A binder for this site on alkylmercury lyase from Actinomycetes has to reconcile two kinds of chemistry. Small alanine, glycine and threonine residues, together with a histidine and a methionine, offer a surface for close packing, while long, positively charged arginines nearby need water or polar partners.

The target sequence is: MKLRILTVPDCPNLAPLKENLAAALLGRTDVTVTAEVVSTVDQATRTGMRGSPTLLVDGVDPFANPGQPPSVSCRLYRDEHGNPSGAPTSSQLRAALAPTGDTTSPATDLQRWRARTSPTDPVDRAVHQAILHAFAGTGQPPSPERLQRIAAANNTTADPILRRLHDLDAVRLDPAGAIRVAYPFSATPTRHQVRLATGRTVSAMCAIDALGVPAMLGMDATITSRDPVTDEPVTITIHNGQYSWEPETAVVFAGAAAGAGPSVDFCCHHLNAFTGPASAHRWMSRHPGVPGELLDTATAERLGRHLFGALLQQH

The starting design is a helical minibinder of 67 residues: SNEEFEELMAEFQRLEAAFDEDPSGAEELLEAVERMREVNPPQFYIYAFILEHYLGPAVFEALRRRR

In silico complex, binder last:
């Protein structure tokens, strides 16, 4: 990853930007940083400077607004609270540079996501668990009528609960308010199919989600996934809590940005099982903008169990 | 048998749809779930949780105990 800092002469915001970058890059060894002084509009046009300071990440300005022109003027950034600043915050820089994942682990990001997505209100939790049981039993979420009955059994209505679960990222609603996702489950077919001991097959959102389903339900299962590079199957059999992988060389790619926003938008498409490290590395070379790491099978199993294993437990 | 399981699943789906229209059919749903206990025990346990979510724990336990 190559970073270019573009400034006007004597830019007062160069030092703040460097300080915030140093904090964001702590522990990174894969990044080169250069600084360049840009004095004219022609130079700004050729370099892509959109006010001073500009940061280019592999030639791209991650903070540019659509249609923002090159210029040599002072640049205004805004922090997470909307406050004006002369440079992005260390948090904003860390998010923009996240493709490497060296400063956070995917496992830590997913654990933070699980903590954030767990409903605290007992009725919200009851409705969430009802949705998960319906997916396990039928492959689909409850009907709207059924959701209203479950809410009525808890002396409330379903729509506010579903909105809260969606805002937590525990479920995903479509624009009509229908449930499309309740992690680990998908209402539509995915690459990750889980055949339960019941004989029913359910769709998991990602490879880590699929690995969590048997522990969540306390039952044996067979997971069938596919390597996105070779299209070869990765089959995982769970018997009495023991995982058996075919091929034994399988690895799982786990993305580092799992906590940045809605999981379906930022990470689920990238959490895949591969037949081996060679295939995974080919995928990673084709997706240099997706930060993450390869997990061995034992680590992937533990992560899946940790994220989902307690989700249907009573309090 | 697999044929018995599929028949019970079809009947359960019909009873669920009828219950969505008219909730007076709760006993029929419970009976359908209890028959599944012998045919497919893992599916029985999932569907028991599904019915508990519908009926609430007190109502579900009262109906189950009468069985």
């Amino acid at each position: 990853m190559k970073l270019r800092i573009l400034t006007v002469p004597d830019c007062p915001n160069l030092a703040p930007l460097k300080e915030n970058l140093a904090a964001a890059l702590l522990g990174r060894t894969d990044v080169t940083v250069t600084a360049e002084v840009v004095s004219t509009v022609d130079q700004a046009t050729r370099t892509g400077m959109r006010g001073s300071p500009t940061l280019l990440v592999d030639g791209v300005d991650p903070f540019a607004n659509p249609g923002q022109p090159p210029s040599v003027s002072c640049r205004l950034y805004r922090d997470e609270h909307g406050n004006p600043s002369g440079a992005p915050t260390s948090s904003q820089l860390r998010a923009a540079l996240a493709p490497t994942g060296d400063t956070t682990s995917p496992a830590t990001d997913l654990q933070r996501w699980r903590a954030r997505t767990s409903p605290t209100d007992p009725v919200d939790r009851a409705v969430h668990q009802a949705i998960l049981h319906a997916f396990a039993g039928t492959g689909q979420p409850p009907s709207p009528e059924r959701l209203q009955r479950i809410a009525a059994a808890n002396n409330t209505t379903a729509d506010p609960i579903l909105r809260r679960l969606h805002d937590l990222d525990a479920v995903r609603l479509d624009p009509a308010g229908a449930i499309r996702v309740a992690y680990p489950f998908s209402a539509t077919p995915t690459r990750h199919q889980v055949r339960l001991a019941t004989g029913r097959t359910v769709s998991a959102m990602c490879a880590i989600d699929a690995l969590g389903v048997p522990a969540m339900l306390g039952m044996d299962a067979t997971i069938t996934s596919r390597d996105p590079v070779t299209d070869e199957p990765v089959t995982i059999t769970i018997h009495n809590g023991q995982y058996s992988w075919e091929p034994e060389t399988a690895v799982v790619f786990a993305g580092a940005a799992a906590g940045a926003g809605p999981s379906v938008d930022f990470c689920c498409h990238h959490l895949n099982a591969f037949t081996g490290p060679a295939s995974a590395h080919r995928w990673m070379s084709r997706h240099p903008g997706v930060p993450g790491e390869l997990l061995d099978t034992a680590t992937a199993e533990r992560l899946g169990r940790h994220l989902f294993g307690a989700l249907l437990q009573q309090h | 048998s697999n044929e018995e399981f599929e028949e019970l699943m079809a009947e359960f789906q019909r009873l669920e749809a009828a219950f969505d229209e008219d909730p007076s059919g709760a006993e029929e749903l419970l009976e359908a779930v209890e028959r599944m206990r012998e045919v497919n025990p893992p599916q029985f346990y999932i569907y028991a949780f599904i019915l508990e979510h519908y009926l609430g724990p007190a109502v579900f336990e009262a109906l189950r105990r009468r069985r």

Its third helix covers the target's H133 and neighbouring small residues, and its first helix meets the target's R146 and R149. All structures and outcomes here are computed predictions about the interface, not measurements.

## Trial 1: positions 19 and 20

Is the F19→L/D20→R variant predicted to bind more tightly than the starting design? No, far less tightly. The binder's F19 originally rests against the target's R149, and D20 forms a salt bridge with R146 and a backbone hydrogen bond to R149. The variant cannot be placed reliably on the target. Repulsion between arginines is plausible, though losing the ring may also matter.

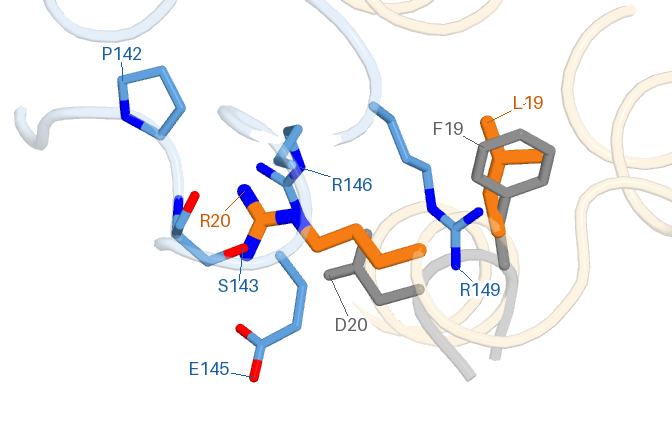
F19→L/D20→R laid onto the earlier pose, with old side chains gray, new ones orange and target residues, including R146 and R149, blue. The close-ups each come from a single predicted structure, whose polar contacts are dashed; the discussion ignores those that don't recur across predictions.

## Trial 2: positions 16 and 19

Which direction does predicted affinity move with E16→L/F19→H? Sharply downward. Leucine cannot keep E16's salt bridge to the target's R146, and histidine offers the target's R149 a smaller, more polar ring. No dependable binding arrangement emerges, and either mutation could be responsible.

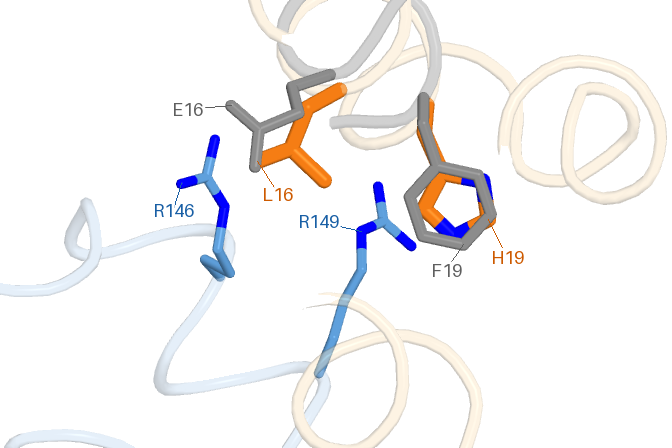
E16→L/F19→H overlaid on the earlier pose beside the target's R146 and R149.

## Trial 3: positions 19 and 56

Would you expect F19→W/G56→Q to destabilise the complex? Yes, it is predicted to be much less stable, and its geometry becomes uncertain. Tryptophan may be too bulky where F19 meets the target's R149. The binder's G56 has no lasting target contact, but its loop may need glycine's flexibility.

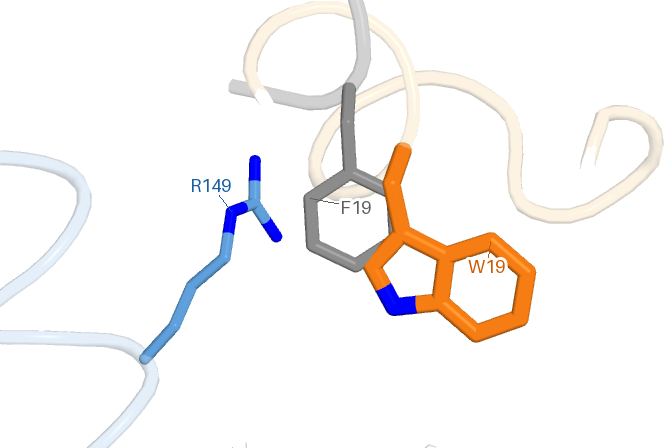
F19→W superimposed on the earlier pose next to the target's R149.

## Trial 4: positions 7 and 9

Does the E7→R/M9→E variant bind more tightly in the prediction than the starting design? Yes, more tightly. In the first helix, M9 only grazes the target's R200, whereas E9 forms a salt bridge with it. Position 7 has no steady target contact before or after, and the binder's Q43 loses a hydrogen bond to the target's G137 backbone. The new charge pair is a plausible explanation, although neither mutation is tested alone. Both are carried forward.

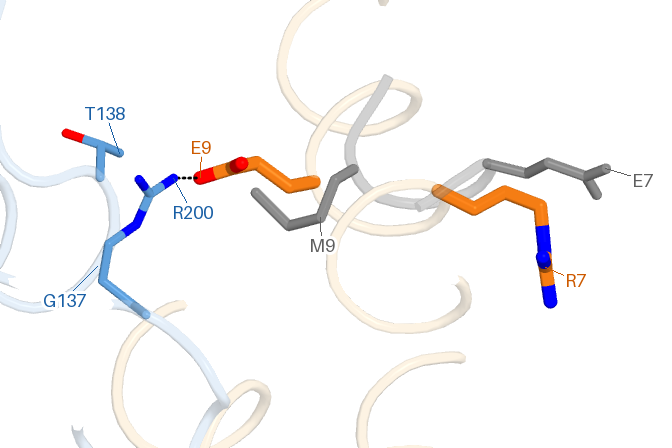
E7→R/M9→E with the target's G137, T138 and R200.

## Trial 5: position 46

Which way does I46→A move the computed affinity, relative to the best design so far? Steeply downward. From the third helix, I46 nestles against the target's A136 and M219. With alanine, no convincing placement is found, probably because a lone methyl group cannot fill this hydrophobic patch.

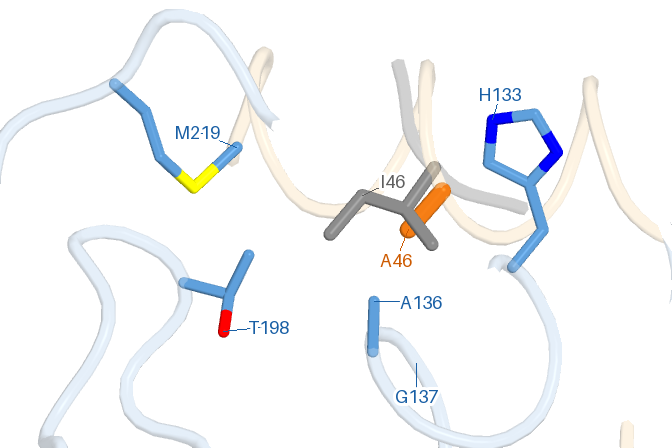
I46→A laid onto the earlier pose near the target's H133, A136 and M219.

## Trial 6: positions 9 and 46

Would you expect E9→L/I46→V to make the complex less stable? Yes, the predicted loss is large. Leucine removes the charge that pairs with the target's R200, and valine offers the target's A136 and M219 one carbon fewer than isoleucine. The variant has no trustworthy bound structure, and the two effects cannot be separated.

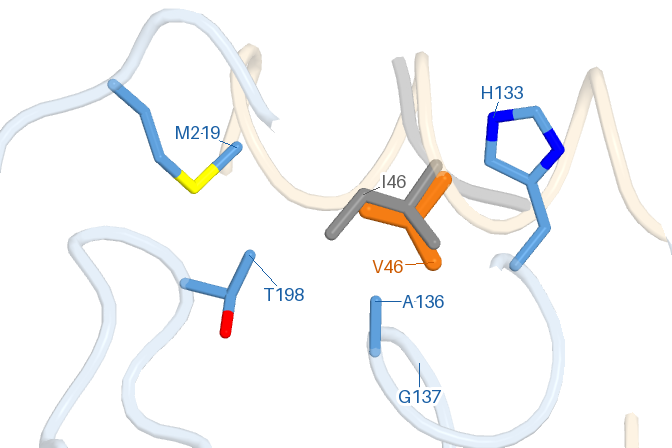
I46→V overlaid on the earlier pose by the target's A136, T198 and M219.

## Trial 7: positions 54 and 55

Is Y54→F/L55→F modelled to bind more tightly than the best design so far? No, much less tightly. In the third helix, Y54 lies against the target's R146 and R149, while L55 just brushes A153. Losing a hydroxyl near the arginines or adding bulk next door might upset the fit, but the variant's placement is too uncertain to say.

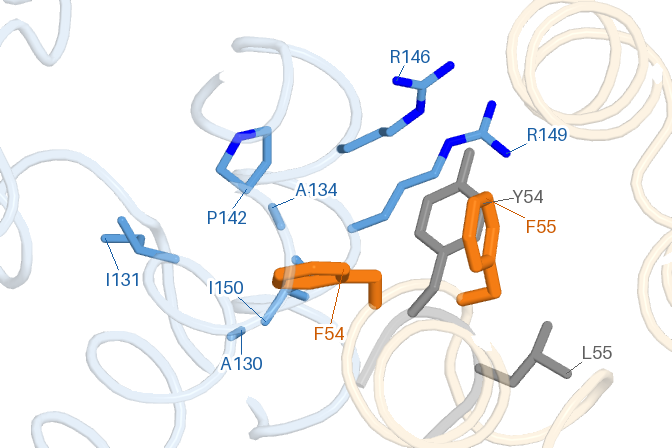
Y54→F/L55→F set on the earlier pose with the target's R146, R149 and I150.

## Trial 8: positions 49 and 54

Where does predicted affinity go with F49→E/Y54→R? Far downward. Glutamate replaces a ring that leans on the target's H133, and arginine brings positive charge toward the target's R146 and R149. No clear binding mode remains. Repulsion at position 54 or the cost of burying a charge at 49 could explain this.

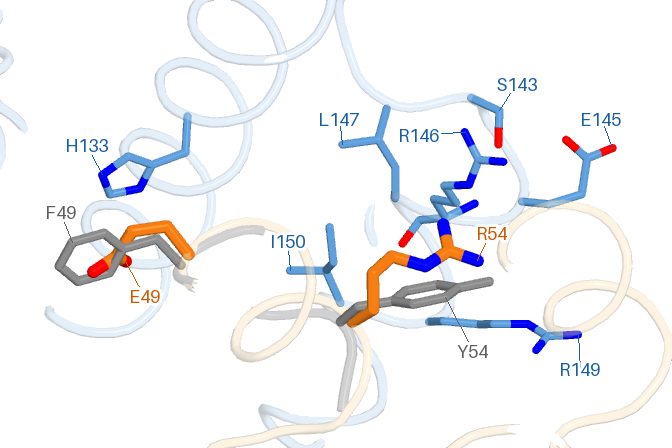
F49→E/Y54→R superimposed on the earlier pose near the target's H133, R146 and R149.

## Trial 9: position 53

Would you expect H53→R to destabilise the complex? Yes, it is predicted to be strongly destabilised. The binder's H53 sits against the target's Q129, A130 and H133, and hydrogen bonds to H133. Arginine yields no reliable fit, which suggests that a long, charged side chain substitutes poorly for the compact ring.

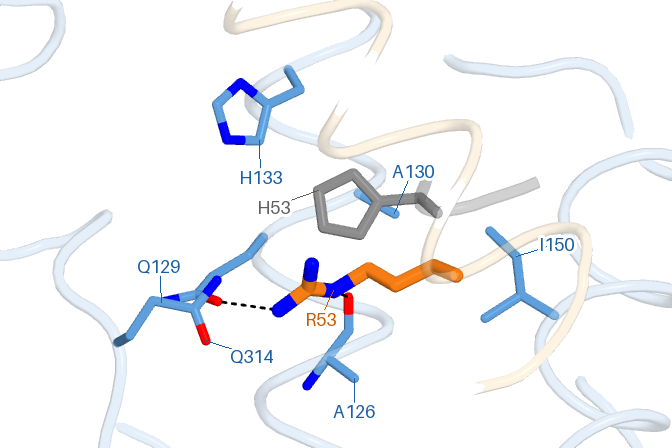
H53→R among the target's Q129, A130 and H133.

## Trial 10: position 45

Is the Y45→E variant predicted to hold the target more tightly than the best design so far? Yes, more tightly. Y45, in the third helix, only skims the target's L217 and M219, and E45 makes no persistent contact with the target. The contacts therefore do not explain the gain. The mutation joins E7→R/M9→E in the design carried forward.

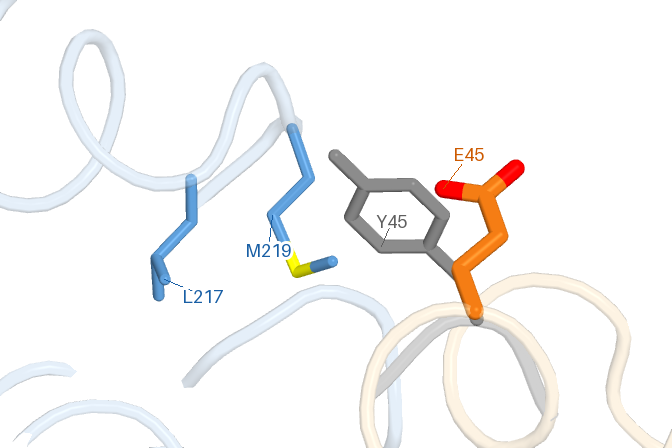
Y45→E with the target's L217 and M219.

## Trial 11: positions 9 and 47

Which direction does modelled affinity take with E9→S/Y47→T? Downward, by a wide margin. Serine cannot form E9's salt bridge to the target's R200. Threonine is probably too short to replace Y47, which presses on the target's G137 and hydrogen bonds to its backbone. Either loss could explain why the variant finds no well-defined position.

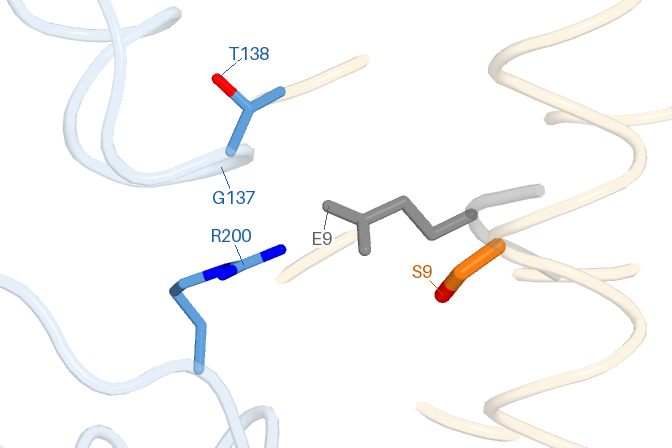
E9→S laid onto the earlier pose with the target's G137, T138 and R200.

## Trial 12: position 19

Would you expect F19→A to lower the stability of the complex? Yes, computed stability falls greatly. By now F19 touches the target's R149 only lightly. With alanine that contact disappears, the binder shifts, and its F5 loses contact with the target's G199. The ring may help position the first helix, a role that could also contribute to the earlier losses involving leucine, histidine and tryptophan.

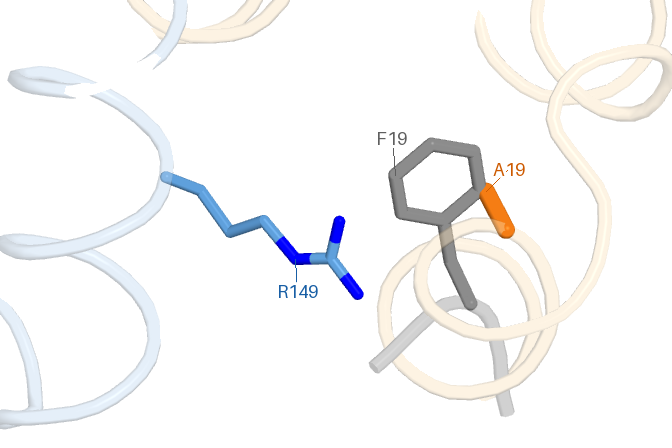
F19→A beside the target's R149.

## Trial 13: position 53

Does H53→M give tighter predicted binding than the best design so far? No, far weaker. Methionine is flexible and nonpolar, and cannot reproduce histidine's hydrogen bonding with the target's H133. Like arginine, it leaves the binder without a credible placement, so unwanted charge seems an incomplete explanation. Ring shape and hydrogen bonding may both matter here.

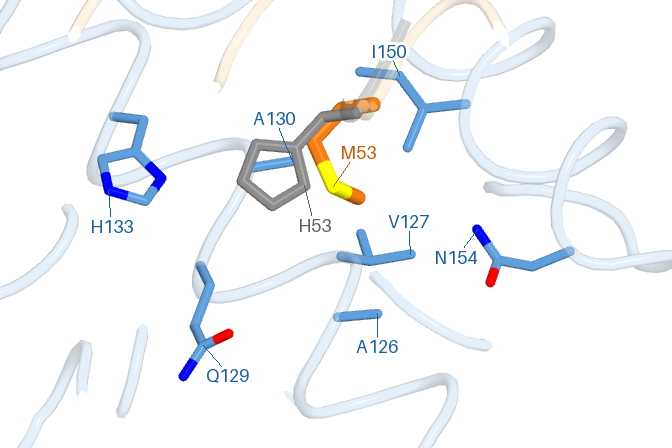
H53→M overlaid on the earlier pose by the target's Q129, A130 and H133.

## Trial 14: positions 49 and 54

Which way does predicted affinity move with F49→Q/Y54→L? Upward. Q49 still packs against the target's H133, and L54 keeps Y54's contact with the target's R149 while giving up R146. The binder's F19 gains a backbone hydrogen bond to R149. Meanwhile, its N2 loses a hydrogen bond to the target's R195, and its F5 and E16 stop packing against G199 and R146, respectively.

Neither mutated position needs an aromatic ring in this combination. Neutral side chains may suit them better than the charged pair in trial 8, though neither mutation can be credited alone. Both are carried forward.

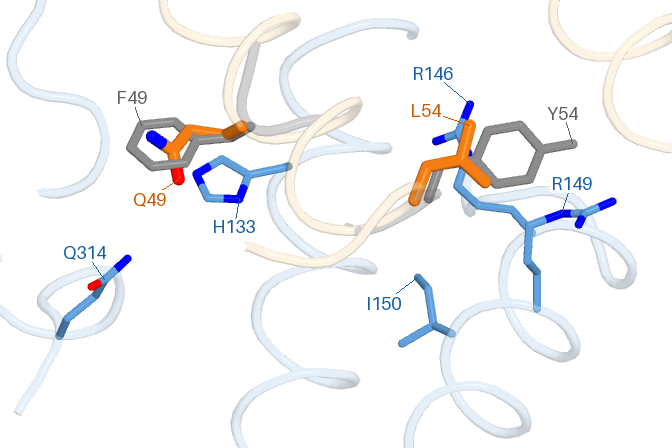
F49→Q/Y54→L with the target's H133, R146 and R149.

## Trial 15: positions 20 and 53

Would you expect D20→E/H53→R to destabilise the complex? Yes, severely, according to the prediction. D20 now only grazes the target's R149, and E20 makes merely glancing contacts around it. R53 hydrogen bonds to the target's Q129 and rests on A130 and I150, but abandons H133. The binder's F19 also loses its backbone hydrogen bond to R149. Given trial 9, arginine is a likely contributor, its new contacts apparently failing to replace the old.

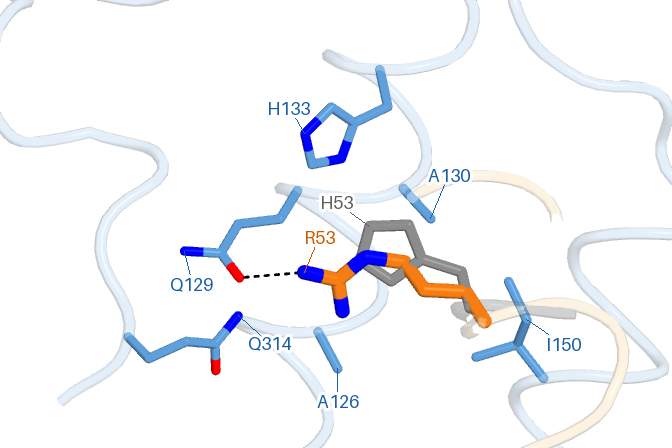
H53→R with the target's Q129, A130, H133 and I150.

## Trial 16: positions 16 and 54

Is E16→P/L54→K computed to bind more tightly than the best design so far? No, much less tightly. Proline removes the salt bridge to the target's R146 and may distort the first helix, while lysine puts a positive charge where leucine meets the target's R149. The bound arrangement is unresolved, and both mutations could contribute.

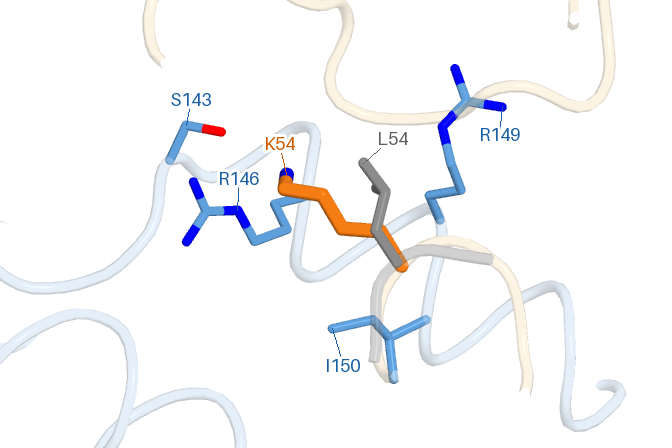
L54→K set on the earlier pose near the target's R146, R149 and I150.

## Trial 17: position 5

Where does F5→Y take the predicted affinity? A long way downward. In the first helix, F5 lies against the target's T198 and R200, whereas Y5 scarcely reaches R200. The binder's F19 loses its backbone hydrogen bond to the target's R149, and Y47 comes away from the target's G137. In return, the binder's E16 regains its packing against R146, and Q43 its hydrogen bond to the G137 backbone. The added hydroxyl may fit poorly enough to disturb distant contacts.

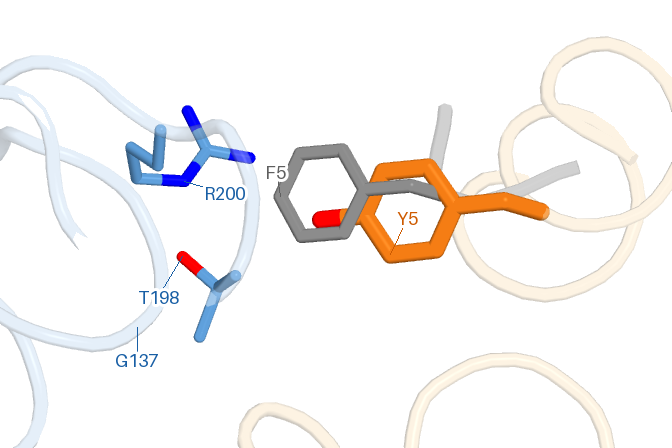
F5→Y with the target's G137, T198 and R200.

## What this target wants

The best design overall comes from trial 14 and carries E7→R/M9→E/Y45→E/F49→Q/Y54→L. It is predicted to bind far better than the start, with a confidently modelled interface.

Its sequence is: SNEEFERLEAEFQRLEAAFDEDPSGAEELLEAVERMREVNPPQFEIYAQILEHLLGPAVFEALRRRR

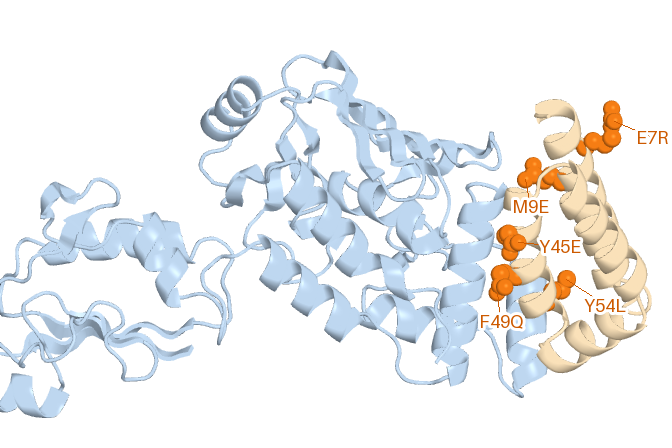
The whole final complex, with the target pale blue, the binder pale orange and side chains that differ from the start as orange spheres.

On the binder's third helix, the predictions favor a full-sized hydrophobic side chain, I46, against the target's A136 and M219, and a compact, hydrogen-bonding ring, H53, at the target's H133. The binder's Q49 and I50 also flank H133, Y47 covers the target's G137, and neutral L54 meets the target's R149. Glutamate is preferred to tyrosine at position 45, for reasons the contacts leave open.

On the first helix, they favor phenylalanines at 5 and 19, with acidic E9 and E16 facing the target's R200 and R146. The binder's N40, P42 and Q43 gather around the target's T198, although no trial varies them.

The clearest things to avoid, each predicted from single mutations, are shrinking F19 or I46 to alanine, adding a hydroxyl to F5, and replacing H53 with arginine or methionine. Paired mutations also argue, less firmly, against removing the acids at 9 and 16 or placing positive charge at 20 or 54, beside the target's arginines.